Mutations in a minibinder against flagellar FliJ

The target is the flagellar protein FliJ from Lactobacillaceae.

Target sequence: MEEFNFSLQKVLEYRLQVEDQVKGHFAEVNRLENEKNTELDQVMQEKDSMMETPQFSVSRMQVTRRYIQALNDQIMICHDQLLGLQAQKEQIRSELIEAQKQRKILERLKTKQLAQYQKELAREEQKQLDDFHRPQQNVNIA

Starting binder sequence: SFLARYYKFSKVLAKRVEKVIKANPKKYKKDLKKYKKVFDKLDKAVEDGAPDKKIIKAIHALDKFVFEFMEKNGPLVAAAR

Here is the predicted structure of the unmutated complex.
């Protein structure tokens, strides 16, 4: 009996490669999102520090007000960029789910074919044992 | 999330200013009215599930009030901690 050969093995290997590429893309977008979250936290902390530090002159308060307005503008821009990265991440997540589904379909098929092959192998072995013992099995042993 | 933390921080400093206003309501009568309008607008935007951009703009309006109050009345808010 020939060794087990999965006829779609090269397609399965291709689907594994596609899945790995999508995983790599997801990891890169996740890294960019983390970097943007860190930037946003830093700007927020700087703004909170500037608002909590009392200003003792009109000229210092005017400079501080303009700086806080600039930090507020930066917060708005960074938040918009973060929303864009989150949308990219959700799209790639959908692509990953589909890639995993396509790979799993072939893995289940391979498992089914392997189980059938093993059943046929066991049937052939049982047939050989039955043929060896056929004259003895027809004799009443009791 | 960032937005939930940003909203929470904005209310902390605003509440310190509120404490100063309420300690002398006759002196700060106009400030109290303006504070209530801006603060309630922020809380309503959050309660209504408004878009993030609208909530952030409401936070920035509250921050503007807080800073303008401190500009007029000095650093009493910082010292009141």
């Amino acid at each position: 009996m020939e060794e087990f050969n999965f006829s779609l093995q090269k397609v399965l290997e291709y689907r594994l490669q596609v899945e790995d590429q999508v995983k790599g893309h997801f990891a890169e977008v996740n890294r960019l999102e983390n970097e943007k979250n860190t930037e946003l936290d830093q700007v927020m902390q700087e703004k909170d520090s500037m608002m909590e530090t009392p200003q003792f002159s009109v000229s210092r308060m005017q400079v501080t007000r303009r700086y806080i307005q600039a930090l507020n503008d930066q917060i708005m821009i960074c938040h918009d960029q973060l929303l864009g990265l989150q949308a990219q991440k959700e799209q790639i997540r959908s692509e990953l789910i589909e890639a995993q589904k396509q790979r799993k379909i072939l893995e289940r098929l391979k498992t089914k074919q392997l189980a059938q092959y093993q059943k046929e192998l066991a049937r052939e072995e049982q047939k050989q044992l039955d043929d060896f013992h056929r004259p003895q099995q027809n004799v009443n042993i009791a | 999330s960032f937005l939930a933390r940003y909203y929470k921080f904005s209310k902390v400093l605003a509440k310190r200013v509120e404490k100063v206003i309420k300690a002398n309501p006759k002196k700060y009568k106009k400030d109290l009215k303006k504070y209530k309008k801006v603060f309630d607008k922020l809380d309503k935007a959050v309660e209504d599930g408004a878009p993030d951009k609208k909530i952030i703009k409401a936070i920035h309006a509250l921050d503007k009030f807080v800073f303008e109050f401190m500009e007029k009345n000095g650093p009493l808010v910082a010292a009141a901690r």

The structures and binding outcomes described here are all computed predictions, with no affinity measurements behind them.

1. The binder mutation P75V is predicted to be damaging relative to the starting design, which remains the baseline. Pro75 lies in a binder loop and rests against target Pro54 and Phe56, whereas valine finds no lasting partner. Both side chains are small and nonpolar, so the proline ring probably matters for its shape or for the way it restrains the loop.

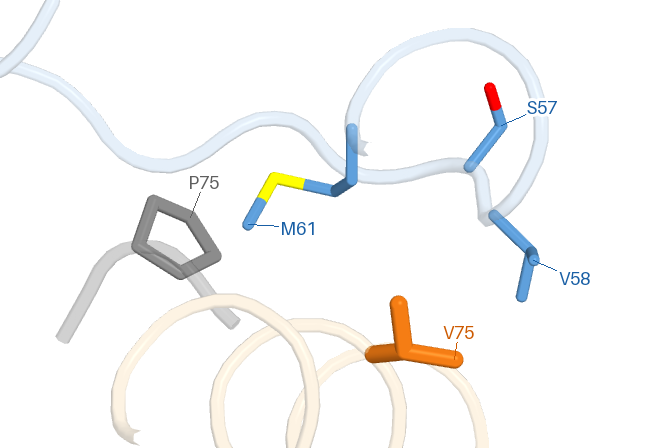
P75V near target Ser57, Val58 and Met61, with the old binder laid onto the new pose, the old side chain in gray, the new one in orange and target residues in blue. These views use one predicted model apiece and draw its polar contacts as dashes; the text goes by what most predictions agree on, which may be fewer bonds.

2. With E68Q, in helix 3, the design is more likely to bind, by the model, and becomes the baseline. Binder Glu68 only grazes target Arg65, and glutamine makes no steady contact, so the site itself offers little explanation. The benefit may be indirect: binder Met70 now meets target Met61, and binder Asp63 trades its contact with target Met51 for a hydrogen bond to Asn72.

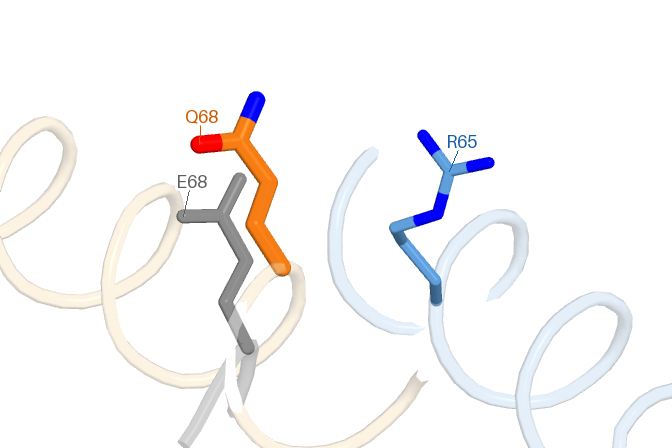
E68Q beside target Arg65.

3. F9N and K54E together make predicted binding stronger, and both are carried forward. In helix 1, binder Phe9 lies against target Met44 and Asp48; asparagine instead forms a hydrogen bond to Asp48. An amide plausibly suits that carboxylate better than an aromatic ring does. Position 54, in helix 3, has no stable target contact with either charge, but the effects of the two mutations cannot be separated.

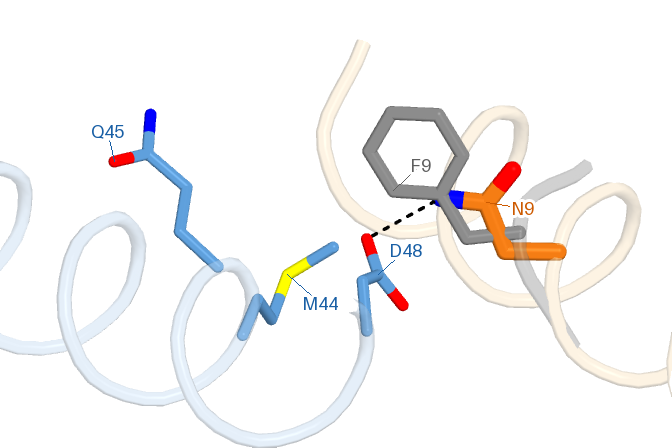
F9N with target Met44, Gln45 and Asp48.

4. K53N is predicted to be tolerated, without a gain, and the baseline stands. Binder Lys53, in helix 3, leans on target Met76 and forms a salt bridge with Asp80. Asparagine gives up both interactions, while binder Lys57 comes into contact with Met76. This may compensate, or the salt bridge may contribute little.

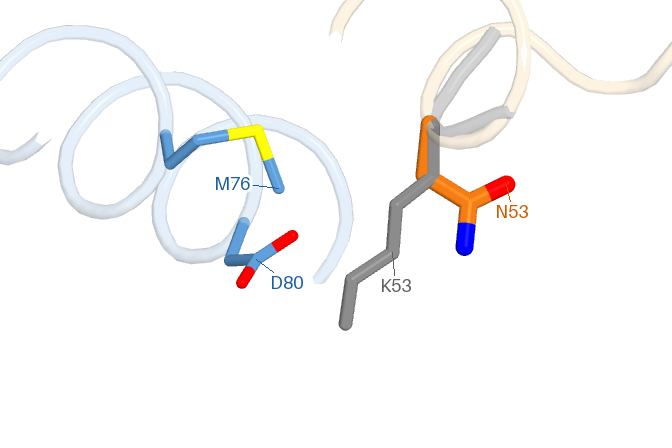
K53N with target Met76 and Asp80.

5. Combining N9E with D52I makes predicted binding much weaker, and neither is kept. Binder Glu9 replaces the hydrogen bond to target Asp48 with a close approach of two negative charges. In helix 3, binder Ile52 still touches target His79 but cannot supply the hydrogen bond that aspartate makes. Repulsion and the lost bond are both plausible causes.

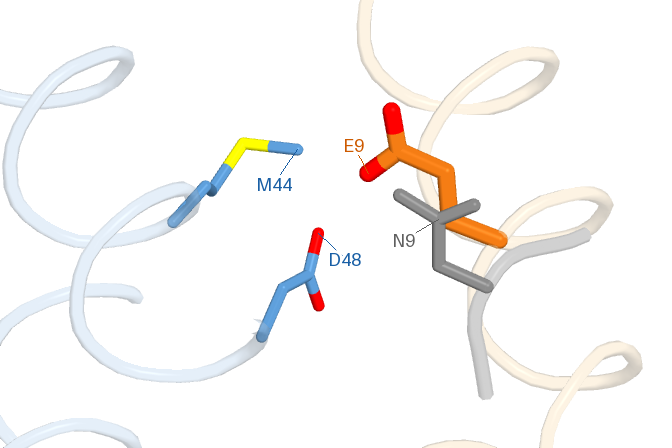
N9E beside target Met44 and Asp48.

6. R81A leaves the design about as likely to bind, by the model, and is not adopted. Arg81, in the loop that ends the binder, only brushes target Glu52, and alanine has no persistent contact. Such a fleeting encounter between opposite charges appears to be worth little.

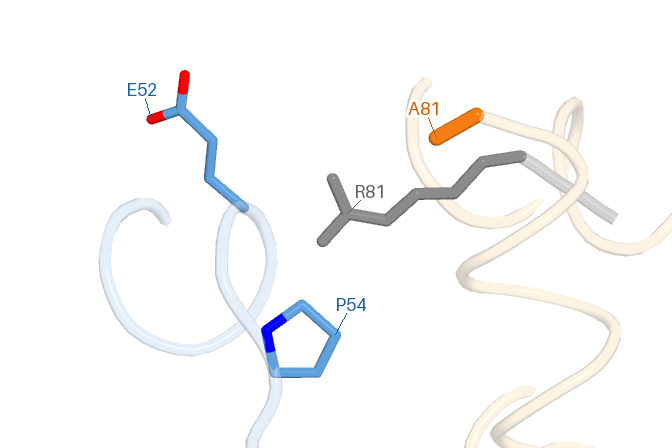
R81A near target Glu52 and Pro54.

7. Predicted binding is weaker with E71N, so the baseline retains glutamate. From helix 3, binder Glu71 lies against target Met61 and pairs with the charge of Arg65. Asparagine keeps the Met61 contact and engages target Gln55, including a hydrogen bond to its backbone, but loses the salt bridge. Elsewhere, binder Leu13 and Arg16 reach target Glu52, while binder Met70 and Ala78 lose contacts. The new interactions apparently fail to make up for those surrendered.

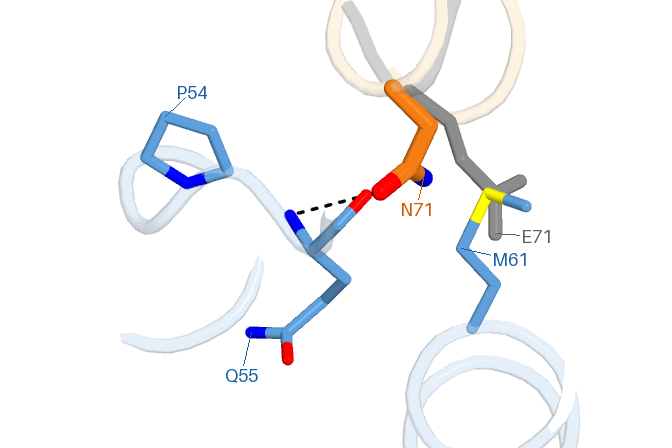
E71N with target Pro54, Gln55 and Met61, the old binder superimposed on the new pose.

8. D63Y is predicted to be advantageous and joins the baseline. Binder Asp63, in helix 3, has a salt bridge to target Lys47 and a hydrogen bond to Asn72. Tyrosine instead settles against Lys47 and Met51. Lysine has a long hydrocarbon stem, and covering it and the nearby methionine with a ring may be worth more than pairing its charge. Other contacts adjust too: binder Arg5 gains a hydrogen bond to target Asn37 and binder Arg16 a salt bridge to target Glu52, while binder Tyr6 loses a hydrogen bond to target Asn72.

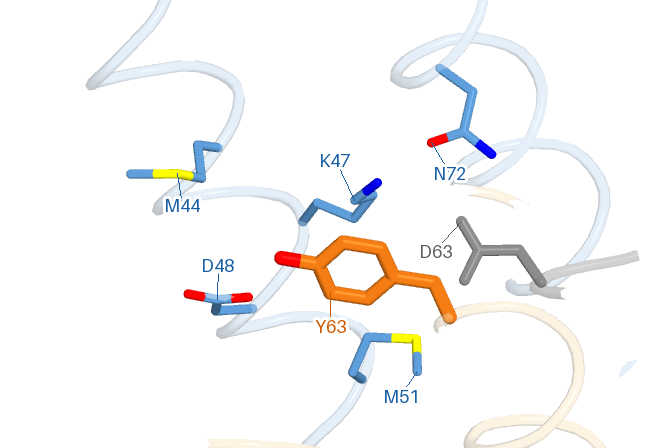
D63Y among target Met44, Lys47, Asp48, Met51 and Asn72.

9. With Y63E and F67D, the design is far less likely to bind, by the model, and the baseline is unchanged. Binder Glu63 recovers the polar contacts that aspartate makes there. Further along helix 3, binder Phe67 nestles among target Met51, Thr64, Arg65 and Ile68, whereas Asp67 forms a salt bridge with Arg65 and a hydrogen bond with target Gln69. The binder shifts, and its Arg5 and Tyr6 lose hydrogen bonds. Neither mutation is isolated, but new charge pairs seem a poor exchange for the nonpolar cover of both rings.

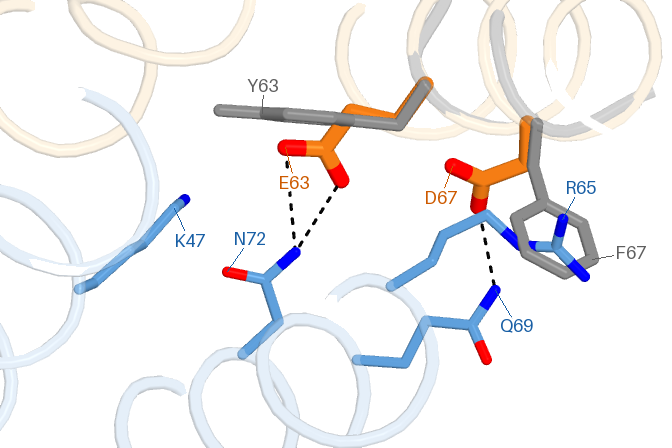
F67D and Y63E with target Lys47, Arg65, Gln69 and Asn72, the old binder laid onto the new pose.

10. H60L is predicted to be severely damaging and is set aside. Binder His60, in helix 3, sits against target Asn72; with leucine, the model cannot place the binder reliably. A flat, polar imidazole may suit the asparagine amide better than a branched hydrocarbon, although this contact alone hardly explains so large a loss.

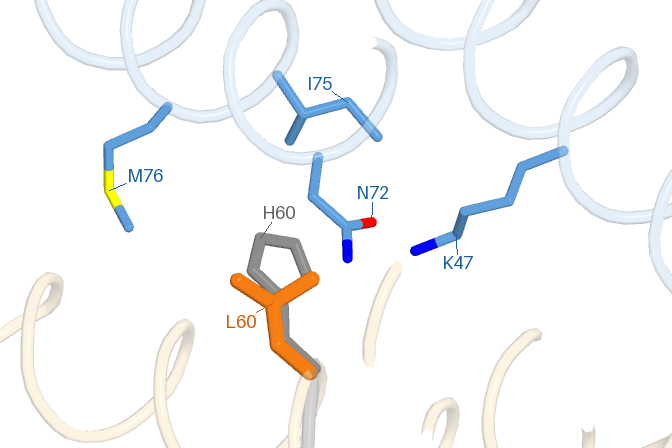
H60L laid onto the baseline pose, near target Lys47, Asn72, Ile75 and Met76.

11. Y6V gives much weaker predicted binding and is not retained. Binder Tyr6, in helix 1, contacts target Met44, Lys47 and Ile75 and also forms a hydrogen bond to Lys47. The valine variant has no dependable bound arrangement. Valine is probably too short to span this patch, and its side chain cannot make hydrogen bonds.

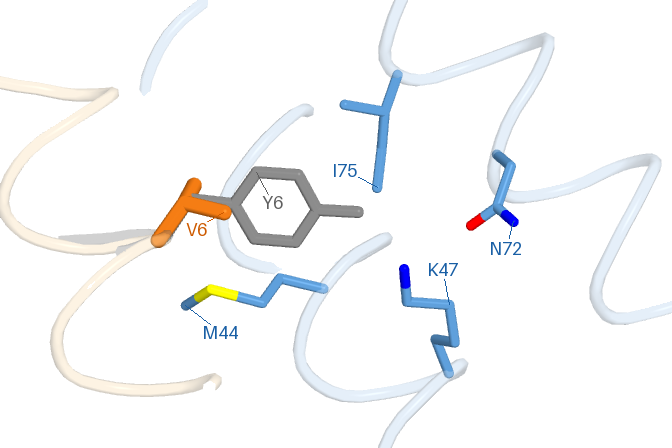
Y6V laid onto the baseline pose, with target Met44, Lys47, Asn72 and Ile75.

12. Predicted binding is essentially unchanged by F67L, and the baseline keeps phenylalanine. Leucine preserves the contacts with target Met51, Arg65 and Ile68 and exchanges Thr64 for Met61, which binder Met70 also reaches. This suggests that hydrophobic bulk is sufficient at position 67 and that an aromatic ring is optional.

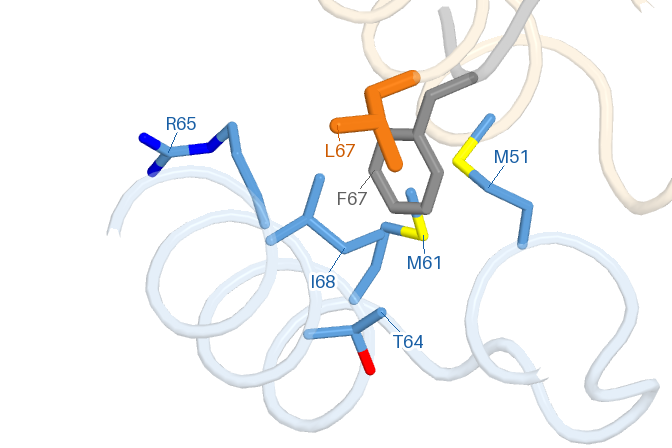
F67L among target Met51, Met61, Thr64, Arg65 and Ile68.

13. The pair H60Y and P75W is predicted to be strongly damaging and is dropped. In the baseline, binder His60 meets target Asn72 and binder Pro75 meets target Pro54; the variant's placement is too uncertain to assign contacts. Both replacements are larger and may crowd their sites. Either could be responsible, since other mutations at each position weaken predicted binding in trials 1 and 10.

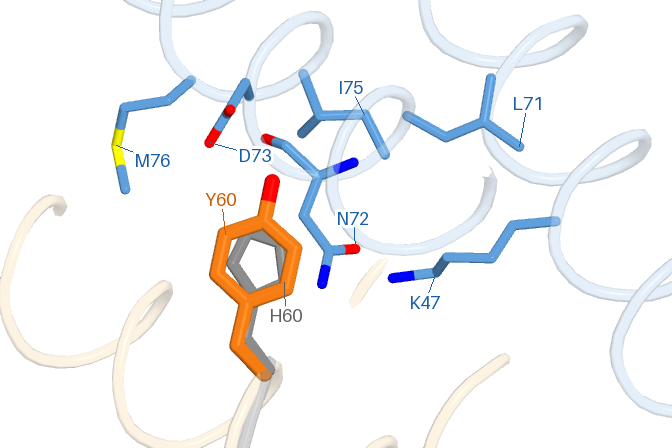
H60Y superimposed on the baseline pose, near target Lys47, Asn72, Ile75 and Met76.

14. F2V with L13F makes the design much less likely to bind, by the model, and neither enters the baseline. In helix 1, binder Phe2 covers target Leu40, Met44 and Ile75, while binder Leu13 touches target Met51. No trustworthy complex emerges for the variant. Valine may underfill the first hydrophobic site, phenylalanine may overfill the second, or both.

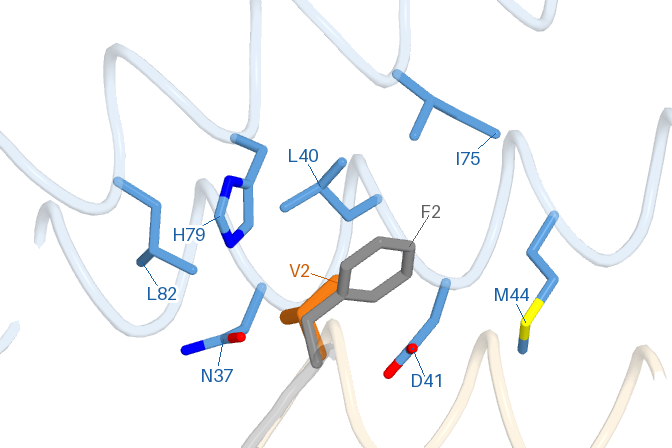
F2V laid onto the baseline pose, with target residues including Leu40, Met44 and Ile75.

15. Predicted binding is far weaker when F2Y accompanies R5N, so the baseline holds. Binder Arg5, a helical turn from Phe2, makes a hydrogen bond to target Asn37 and a salt bridge to Asp41. The variant cannot be positioned with confidence. Asparagine lacks arginine's reach and charge, and tyrosine would bring a hydroxyl to a nonpolar patch; either could account for the loss.

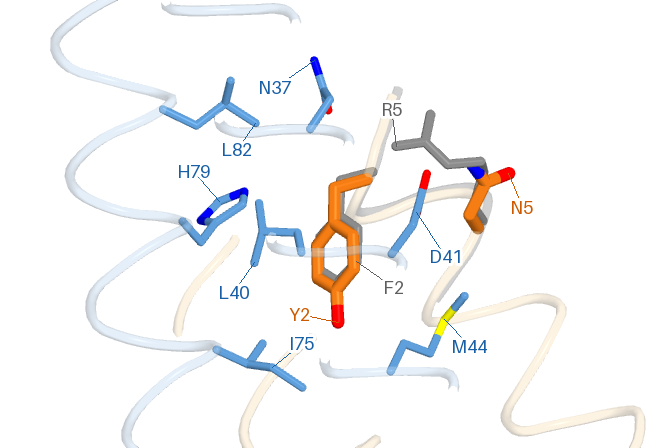
F2Y and R5N laid onto the baseline pose, near target Asn37, Leu40, Asp41, Met44 and Ile75.

16. F2L and R5H together are predicted to be highly damaging and are not carried forward. The bound geometry is again uncertain. Leucine stays hydrophobic but offers less surface than binder Phe2, while histidine, shorter than arginine and mostly neutral, is probably a poor partner for target Asp41. Whether leucine alone would be tolerated remains unknown.

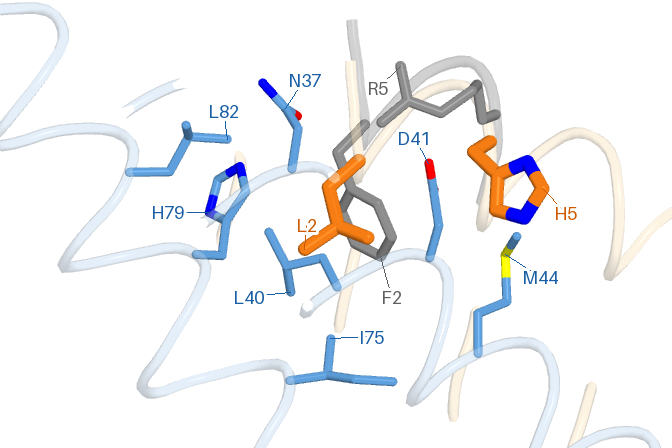
F2L and R5H superimposed on the baseline pose, with target Asn37, Leu40, Asp41, Met44 and Ile75.

17. F2R makes predicted binding much weaker, and Phe2 stays. The model finds no convincing placement for this variant. Because the mutation stands alone, it shows that binder position 2 is itself sensitive. A charged guanidinium group is presumably ill suited to the nonpolar surface of target Leu40, Met44 and Ile75 that the phenyl ring covers.

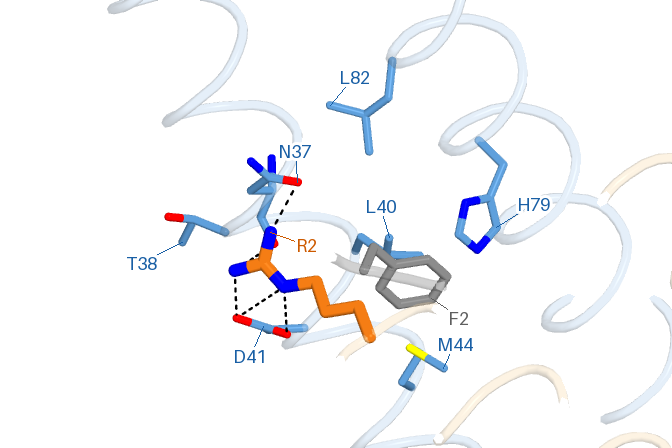
F2R with target Asn37, Thr38, Leu40, Asp41, Met44, His79 and Leu82.

The best design in the series carries F9N, K54E, D63Y and E68Q. By the model, it is far more likely to bind than the starting design, and its interface is predicted with confidence.

Final binder sequence: SFLARYYKNSKVLAKRVEKVIKANPKKYKKDLKKYKKVFDKLDKAVEDGAPDKEIIKAIHALYKFVFQFMEKNGPLVAAAR

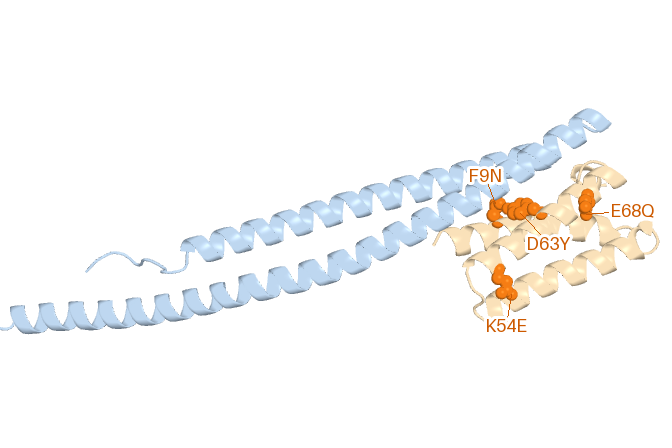
The whole final complex, with the target in pale blue, the binder in pale orange and the side chains that differ from the start as orange spheres.

Against FliJ, the predictions favor a binder whose helices 1 and 3 cover the nonpolar surface around target Leu40, Met44, Met51, Ile68 and Ile75. Binder Phe2, Tyr6 and Tyr63 supply broad rings, and position 67 accepts either phenylalanine or leucine. Histidine is preferred at binder position 60, opposite target Asn72, and proline at 75, opposite target Pro54.

Around this core, the favored design matches polar groups: binder Glu71 with target Arg65 and, on evidence from paired mutations only, binder Arg5, Asn9 and Asp52 with target Asp41, Asp48 and His79, respectively. Binder Lys53 and Arg81 appear replaceable. The predictions argue against shrinking the helix 1 rings, putting arginine at position 2, placing an acid opposite target Asp48, or exchanging the rings at 63 and 67 for acids, even when new salt bridges result.